# Side-chain swaps in a minibinder against a Gemmata response regulator

The target is a response regulator from Gemmata, or possibly one domain of it. The binder is a helical miniprotein of 65 residues.

Target sequence: MLAPVGSLVLVVDDDPAVRAVVSLMVTHLGHTALVATCGAEAVALAAERNPTAALLDVRMPGMDGPATLDALRAFDPAIQCAFLTGHPGEYAEGELYGRGAVAVLAKPVTLTTLGAALDRALSPVTV

Starting binder: QSIFDKLQALAEKLVKQKGDVSESEAKRAFDEFMRKYGPESDPSYYSMLFQGFLFLKEIIKEKRQ

The two are predicted to dock like this:
Amino acid sequence: MLAPVGSLVLVVDDDPAVRAVVSLMVTHLGHTALVATCGAEAVALAAERNPTAALLDVRMPGMDGPATLDALRAFDPAIQCAFLTGHPGEYAEGELYGRGAVAVLAKPVTLTTLGAALDRALSPVTV
Amino acid sequence: QSIFDKLQALAEKLVKQKGDVSESEAKRAFDEFMRKYGPESDPSYYSMLFQGFLFLKEIIKEKRQ
């Protein structure tokens, strides 16, 4: 795959199962996982650590995934995002892609689907 | 203490005792675990934990062999 090894990936989900499983997969793929339990924590971590990519739960209490992406992009317009969704159709996928997401993944994610999404999110910009 | 710590311990125990288990054997062990410790009401939670369990099992197997 073409993704750079050792990239910093933000993982945001209020579900501890998702946080644990996704972060293990991110680490297995050779990246560093930054784990946040909510959108506000995610924004704070991103401002401090400047992750290259974010894996955002779509539906979270308070600041949801789309709102979190908007907040991240306000200070880092280059950050790449994939959304994780618990229910097909809980957001129109067009809205998620329109906000600049490179992928929308249904939970449960697998190593294969997560790896493909990270490859898209971490791919170098071509000239 | 968390359900994840218990799940990781289950995966380590299964790999240590049996090494190379089929997905159906893994699912039986996982379903027993979920009856004892898991919440009953969210199918996507069950599915996510099961994928996590299968992933943990394979990683632990690779590292212990």

The target site comprises the helical residues P16, A17, V18, A20, V21, L24, M25, H28 and L111, along with the loop residues D15, K107, P108, V109 and T110.

Every structure and binding change described here came from computational predictions, with nothing measured. Each candidate was made from the best design so far, the incumbent, and compared with it.

## M48F

The first candidate replaced M48, in the binder's third helix, with phenylalanine. The starting design had no reliable placement on the target, so the methionine had no assignable partners. The swap was predicted to weaken binding. The candidate could not be placed reliably either, leaving no structural explanation, and it was dropped.

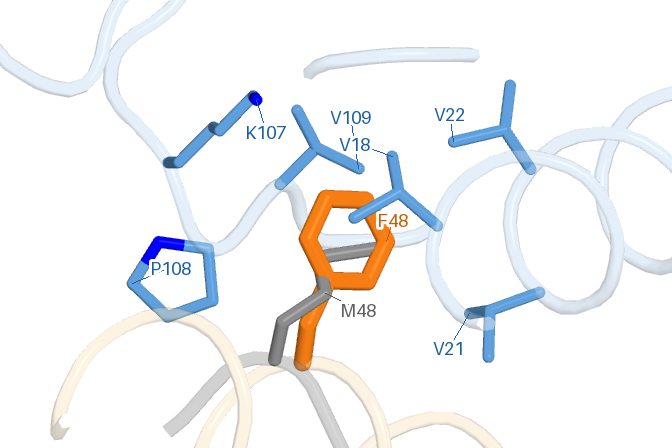
M48F near target V18, V21, P108 and V109, with the old side chain in gray, the new one in orange and target residues in blue. Throughout, dashed lines are the polar contacts of just the one model drawn; the text counts only contacts that most of the models share.

## S47L/L49W/F55R

These swaps enlarged two side chains in the third helix and exchanged an aromatic ring for a positive charge. None of the old residues had known contacts. The predicted effect was negative, and the starting design stayed. With the binder's position still uncertain, no single swap could be blamed.

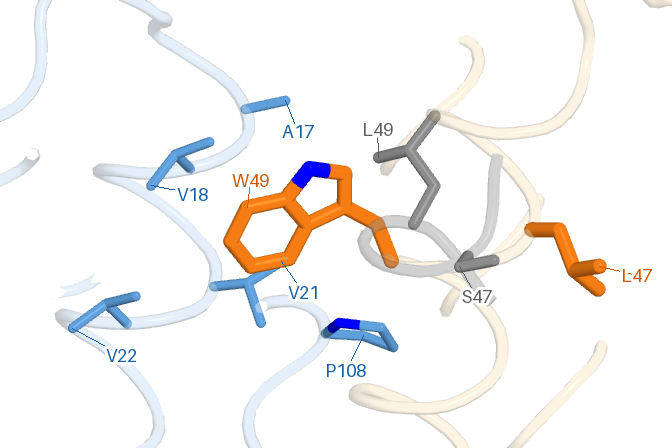
L49W and S47L near target A17, V18, V21 and P108.

## F4M

In the first helix, F4, also without defined partners, became methionine. This was predicted to improve binding, and the candidate became the incumbent. The binder now had a credible position, with M4 against target A20 and V21. A flexible, nonpolar chain may have fitted these small side chains more easily than a rigid ring.

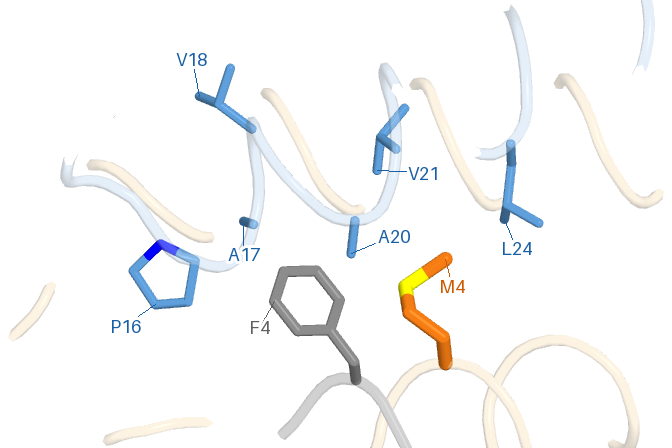
F4M with target A20, V21 and neighboring residues.

## M48F on the F4M background

In the new incumbent, M48 lay among target A17, V18, V21, P108 and V109, between the helix and the loop. Phenylalanine here was expected to hurt badly. The model no longer settled on a binding arrangement, and the swap was discarded. A space that accepted slender methionine was probably too confined for a ring.

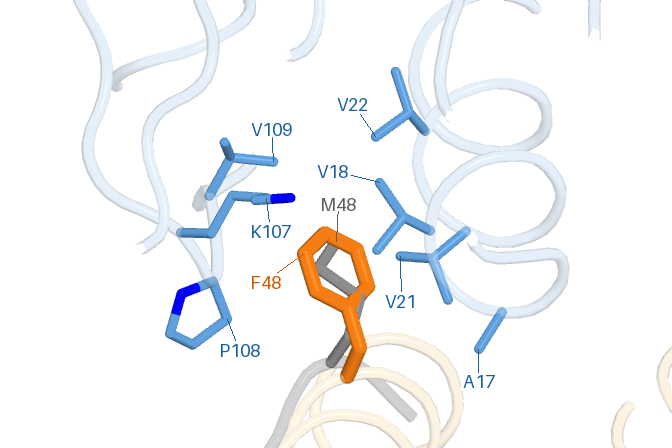
M48F among target A17, V18, V21, P108 and V109.

## S47K/M48Y/F55H

This candidate altered S47, which rested on target P108, the enclosed M48, and F55, which lay against target L24, M25, H28 and L111. Binding was predicted to weaken sharply. No dependable placement remained, and none of the swaps was kept. Tyrosine may have crowded position 48 as phenylalanine seemed to, though the added charge at 47 or the more polar ring at 55 could also have contributed.

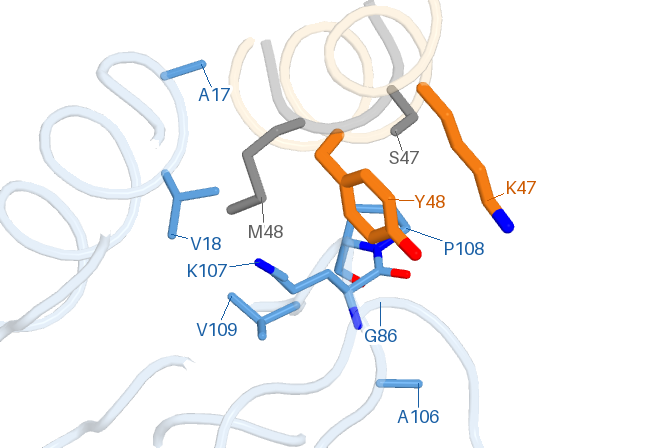
M48Y and S47K, overlaid on the incumbent's pose, near target A17, V18, P108 and V109.

## L56N

Binder L56, in the third helix, only grazed target L24. Changing it to asparagine was predicted to impair binding severely, so leucine stayed. The candidate's position became uncertain, which so light a contact hardly explained. Leucine may have supported the binder's own fold, since asparagine is both more polar and a poorer helix former.

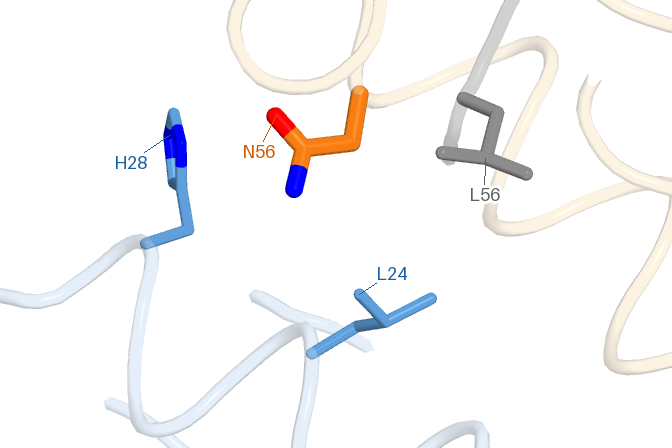
L56N, overlaid on the incumbent's pose, beside target L24 and H28.

## S47T

Threonine added a methyl group to the serine that sat against target P108. The predicted effect was negative, and the incumbent held. T47 still touched P108, so no lost partner accounted for the result. Threonine branches at its beta carbon, right beside the backbone, which may have been awkward in a helix so close to the proline.

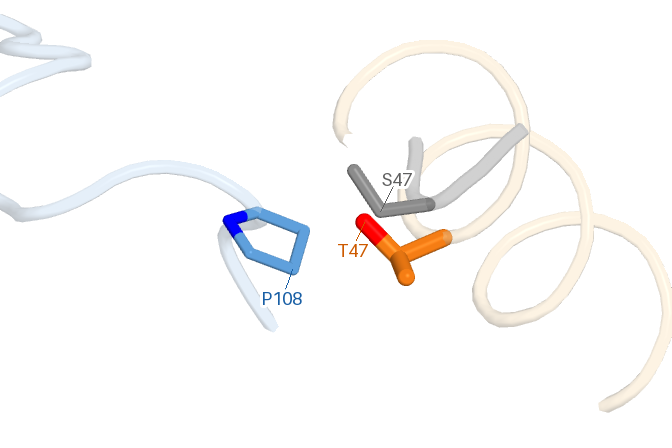
S47T beside target P108.

## S47I

The same serine on target P108 was next changed to isoleucine. This was expected to hurt binding greatly and was not kept. The binder lost its well-defined placement. Isoleucine is beta-branched like threonine but larger, so the pair suggested that bulk near the backbone fitted poorly here.

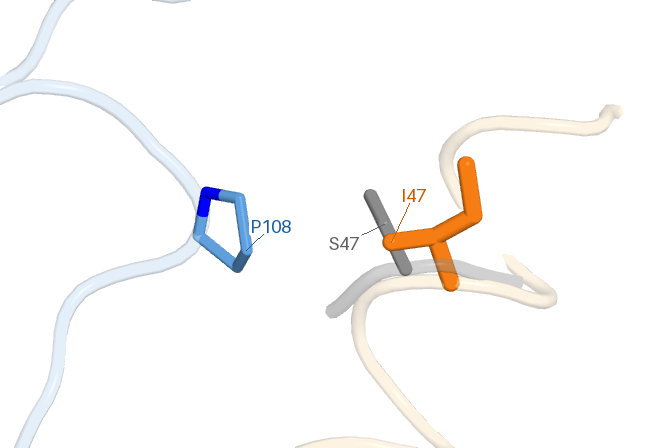
S47I beside target P108.

## Y45Q

Y45, early in the third helix, leaned on target A17 and was replaced with glutamine. The swap was predicted to strengthen binding substantially, making F4M/Y45Q the incumbent.

Q45 lay against target D15 and formed a hydrogen bond with it, while binder M4 extended its contacts to target L24. A glutamine amide can donate a hydrogen bond to a carboxylate without bringing a charge of its own. That probably suited this acidic edge of the site better than the bulky tyrosine had.

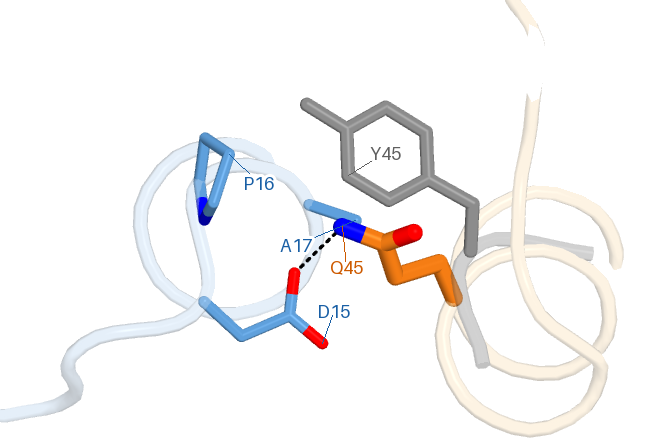
Y45Q with target D15, P16 and A17.

## F55L

Leucine offered a smaller nonpolar side chain in place of F55, which covered target L24, M25, H28 and L111. The change was predicted to weaken binding, and phenylalanine was retained.

L55 reached the same residues, but contacts shifted elsewhere. Binder L56 settled onto target L24 as M4 left it, Q45 no longer packed against target D15, and Q51 lost target P108. Binder D42 also came near D15, bringing two negative charges together. The cost may have come from this wider rearrangement.

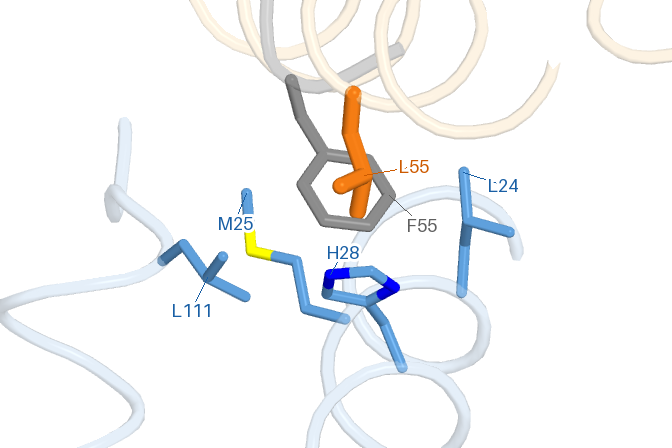
F55L against target L24, M25, H28 and L111.

## L49F

Binder L49, in the third helix, touched target A17 and was enlarged to phenylalanine. Predicted binding was impaired, so the incumbent stood. The ring still met A17 and found no new partner. The contacts did not explain the decline, although an alanine offers little surface for a larger side chain to use.

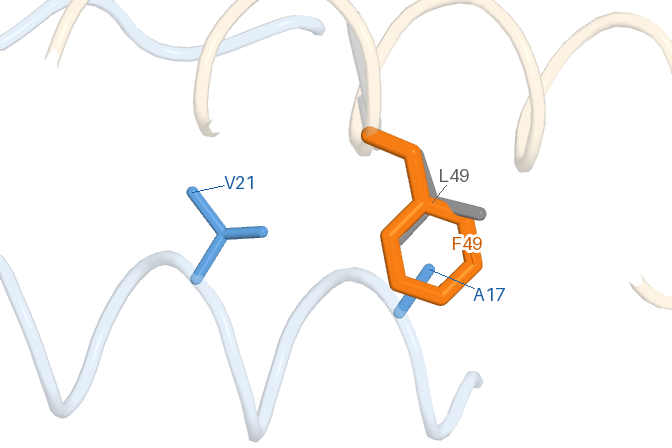
L49F near target A17 and V21.

## A26Q/L49F/E58K

Here the swap at L49, next to target A17, came with changes to A26 in the second helix and E58 in the third, neither of which had a consistent target contact. The combination was expected to hurt and was set aside.

F49 stayed on A17, Q26 made no lasting contact, and K58 only brushed target L111. The hydrogen bond from binder Q45 to target D15 disappeared. That loss may have mattered, but it could not be traced to one swap.

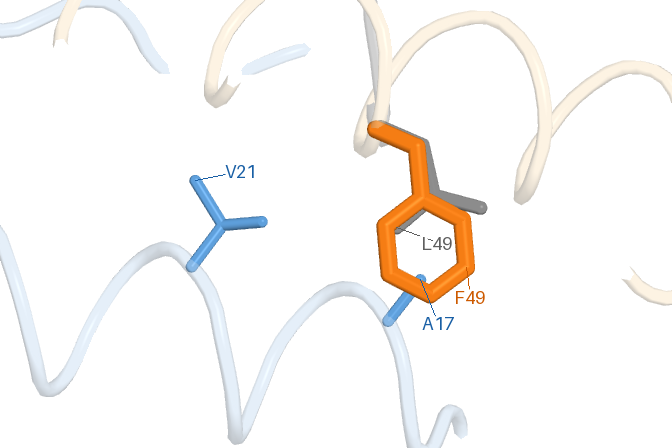
L49F, from A26Q/L49F/E58K, near target A17 and V21.

## P43Q/M48Q/L49F

All three swaps fell in the third helix. P43 had no regular target partner, M48 filled the space among target A17, V18, V21, P108 and V109, and L49 touched A17. Together they were predicted to improve binding, and all three joined F4M/Y45Q in the incumbent.

Q48 kept methionine's neighbors and added a hydrogen bond to the backbone of target V109. Binder Q51 gained a contact with target T110, while F49 remained on A17 and Q43 had no steady partner.

Glutamine is about as slender as methionine, and its amide can pair with backbone groups that a loop leaves available. That made M48Q a plausible source of the gain, especially as L49F alone had been unfavorable. It was never tested separately, however, and removing the proline could also have affected the helix.

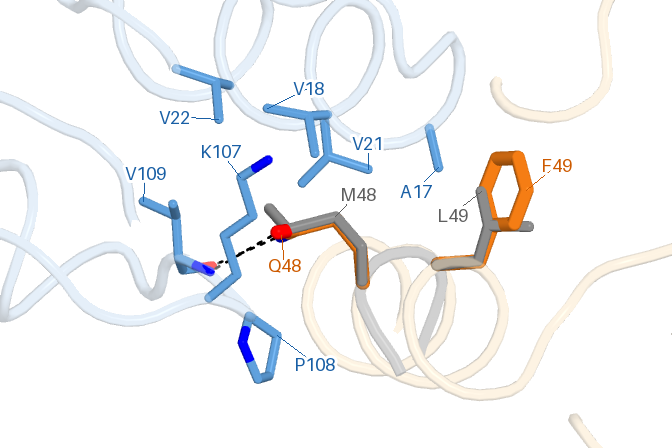
M48Q and L49F with target A17, V18, V21, P108 and V109.

## Q45D/F55Q/I59V

These swaps involved both ends of the third helix. Q45 hydrogen-bonded to target D15 and also touched A17, F55 covered target L24, M25, H28 and L111, and I59 rested on H28. The predicted effect was strongly negative, and the candidate was dropped.

No trustworthy placement survived. Aspartate at 45 would have faced another negative charge, glutamine at 55 would have put a polar group on a largely nonpolar patch, and valine would have shortened the reach toward H28. Their individual costs could not be separated.

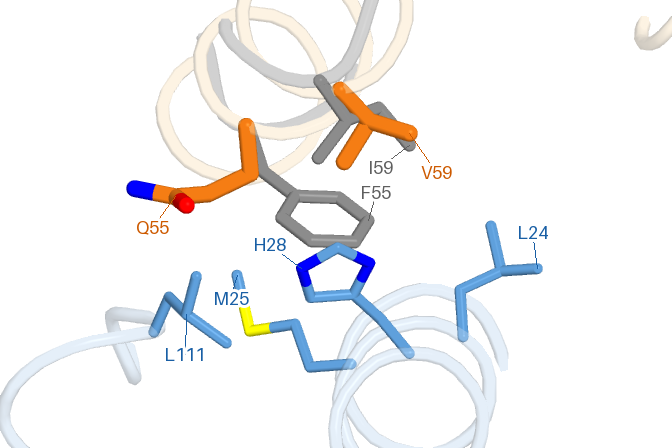
F55Q and I59V, overlaid on the incumbent's pose, near target L24, M25, H28 and L111.

## S47D

Aspartate brought a negative charge to the position where serine touched target P108. Predicted binding was essentially unchanged, and serine stayed. D47 kept the proline contact. Aspartate is short and lacks a beta branch, which may explain why it was tolerated where threonine and isoleucine were not, although those were tested on an earlier incumbent.

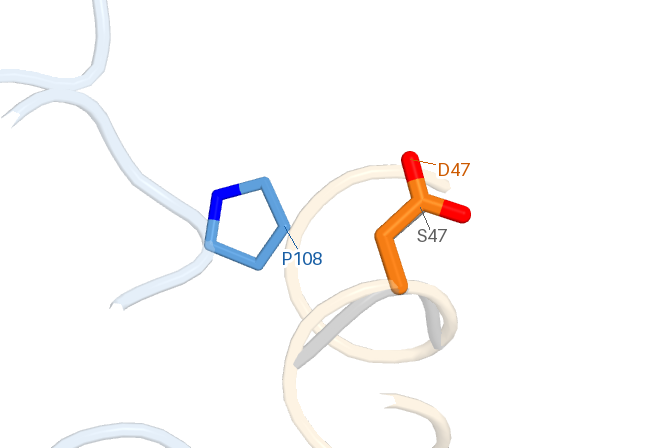
S47D beside target P108.

## Y46R/F49L/F55L

This candidate changed Y46, which had no persistent target contact, restored leucine at 49 beside target A17, and shrank F55 on target L24, M25, H28 and L111. The set was expected neither to help nor to hurt appreciably, so it was not adopted.

R46 found no stable partner, and both leucines kept their predecessors' contacts. Binder L56 again took over target L24 from M4. The result suggested that the ring at 49 was dispensable, unless the swaps had offset one another.

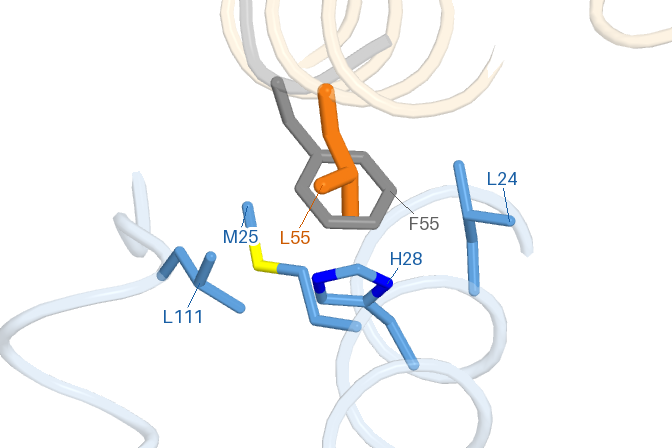
F55L, from Y46R/F49L/F55L, against target L24, M25, H28 and L111.

## K13E

This swap reversed the charge of K13, a first-helix residue with no sustained target contact. The predicted effect was negligible, and the incumbent remained. E13 did not engage the target either, so its charge was probably too remote to matter.

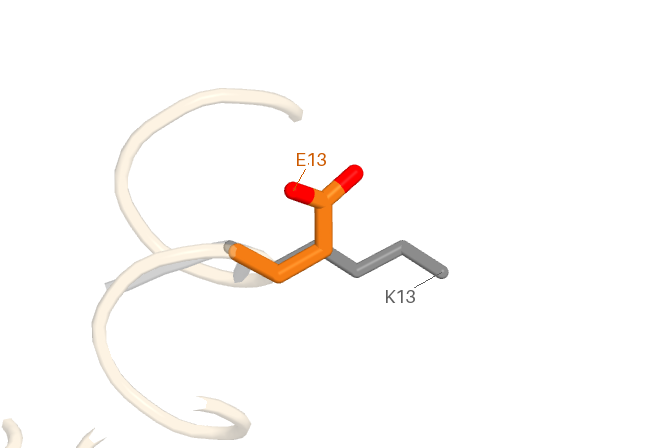
K13E, with no target residue close enough to be drawn.

## F55L on the F4M/P43Q/Y45Q/M48Q/L49F background

Leucine was tried alone in place of F55, still lying on target L24, M25, H28 and L111. Binding was predicted to stay about the same, and phenylalanine was kept.

L55 held L24, M25 and H28 but lost L111, and binder L56 once more replaced M4 on L24. The same swap had been unfavorable before, so its cost appeared to depend on the rest of the binder. Perhaps the added hydrogen bond at Q48 made the interface more tolerant of a smaller side chain.

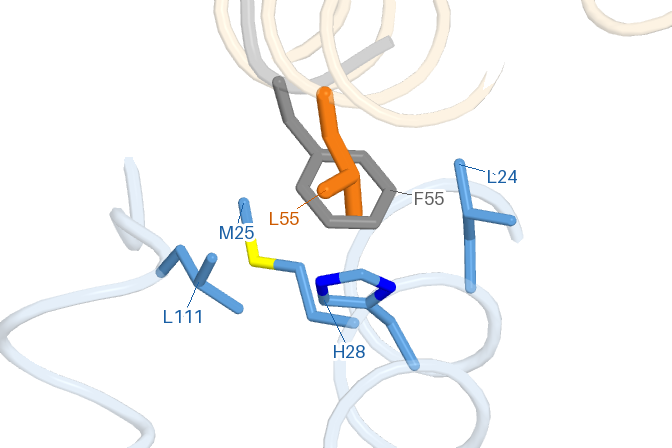
F55L with target L24, M25, H28 and L111.

## Y37H

Y37, in the second helix, had no lasting contact with the target and was changed to histidine. No meaningful change in binding was predicted, and the swap was not carried forward. H37 likewise had no steady partner, consistent with a position outside the interface.

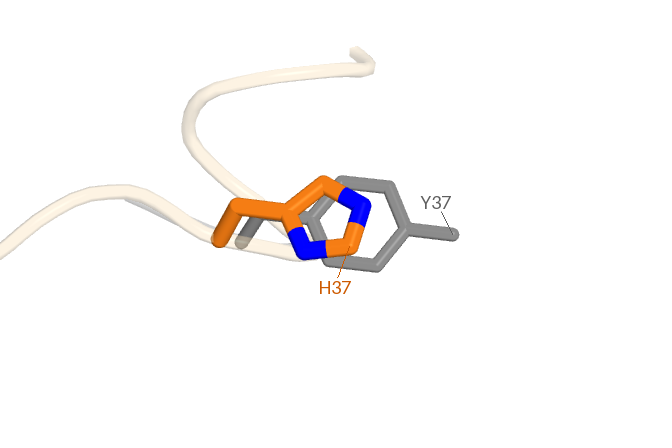
Y37H, with no target residue near enough to be shown.

## The final design and what the target wants

The best design carried F4M/P43Q/Y45Q/M48Q/L49F. It was predicted to bind far more strongly than the starting design and had a confidently modelled interface.

Final binder: QSIMDKLQALAEKLVKQKGDVSESEAKRAFDEFMRKYGPESDQSQYSQFFQGFLFLKEIIKEKRQ

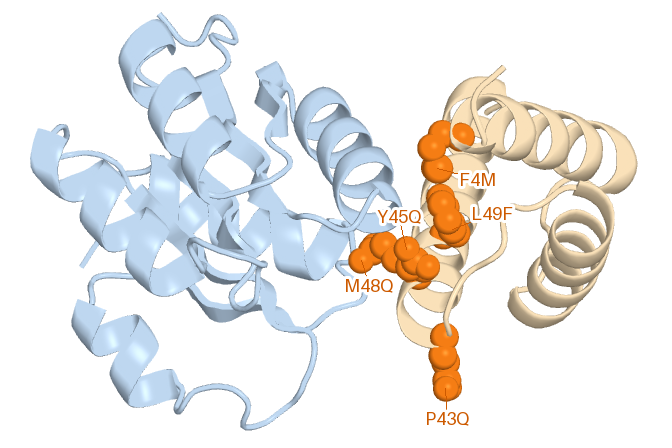
The whole final complex, with the target in pale blue, the binder in pale orange and side chains that differ from the start as orange spheres.

The predictions favored a binder whose third helix covered the target's nonpolar surface and made well-placed hydrogen bonds. At binder position 45 they favored a neutral hydrogen-bond donor, glutamine, facing target D15. At 48 they favored a slender side chain between the target's helix and loop. Methionine fitted, and glutamine also reached the V109 backbone.

Nonpolar packing supplied much of the rest. Flexible methionine at binder position 4 lay on target A20, V21 and L24. Phenylalanine at 55 covered target L24, M25, H28 and L111, with leucine a substitute only in the later background. Binder I59 met target H28, Q51 met P108 and T110, and either leucine or phenylalanine at 49 met A17. Position 47, against P108, suited a short residue such as serine or aspartate.

The predictions argued against aromatic rings at 48, beta-branched residues at 47, and asparagine in place of L56. Polar or charged residues at 55 and an acid at 45 also looked unfavorable, though they appeared only alongside other swaps. The swaps at 13 and 37, away from the target, made little predicted difference.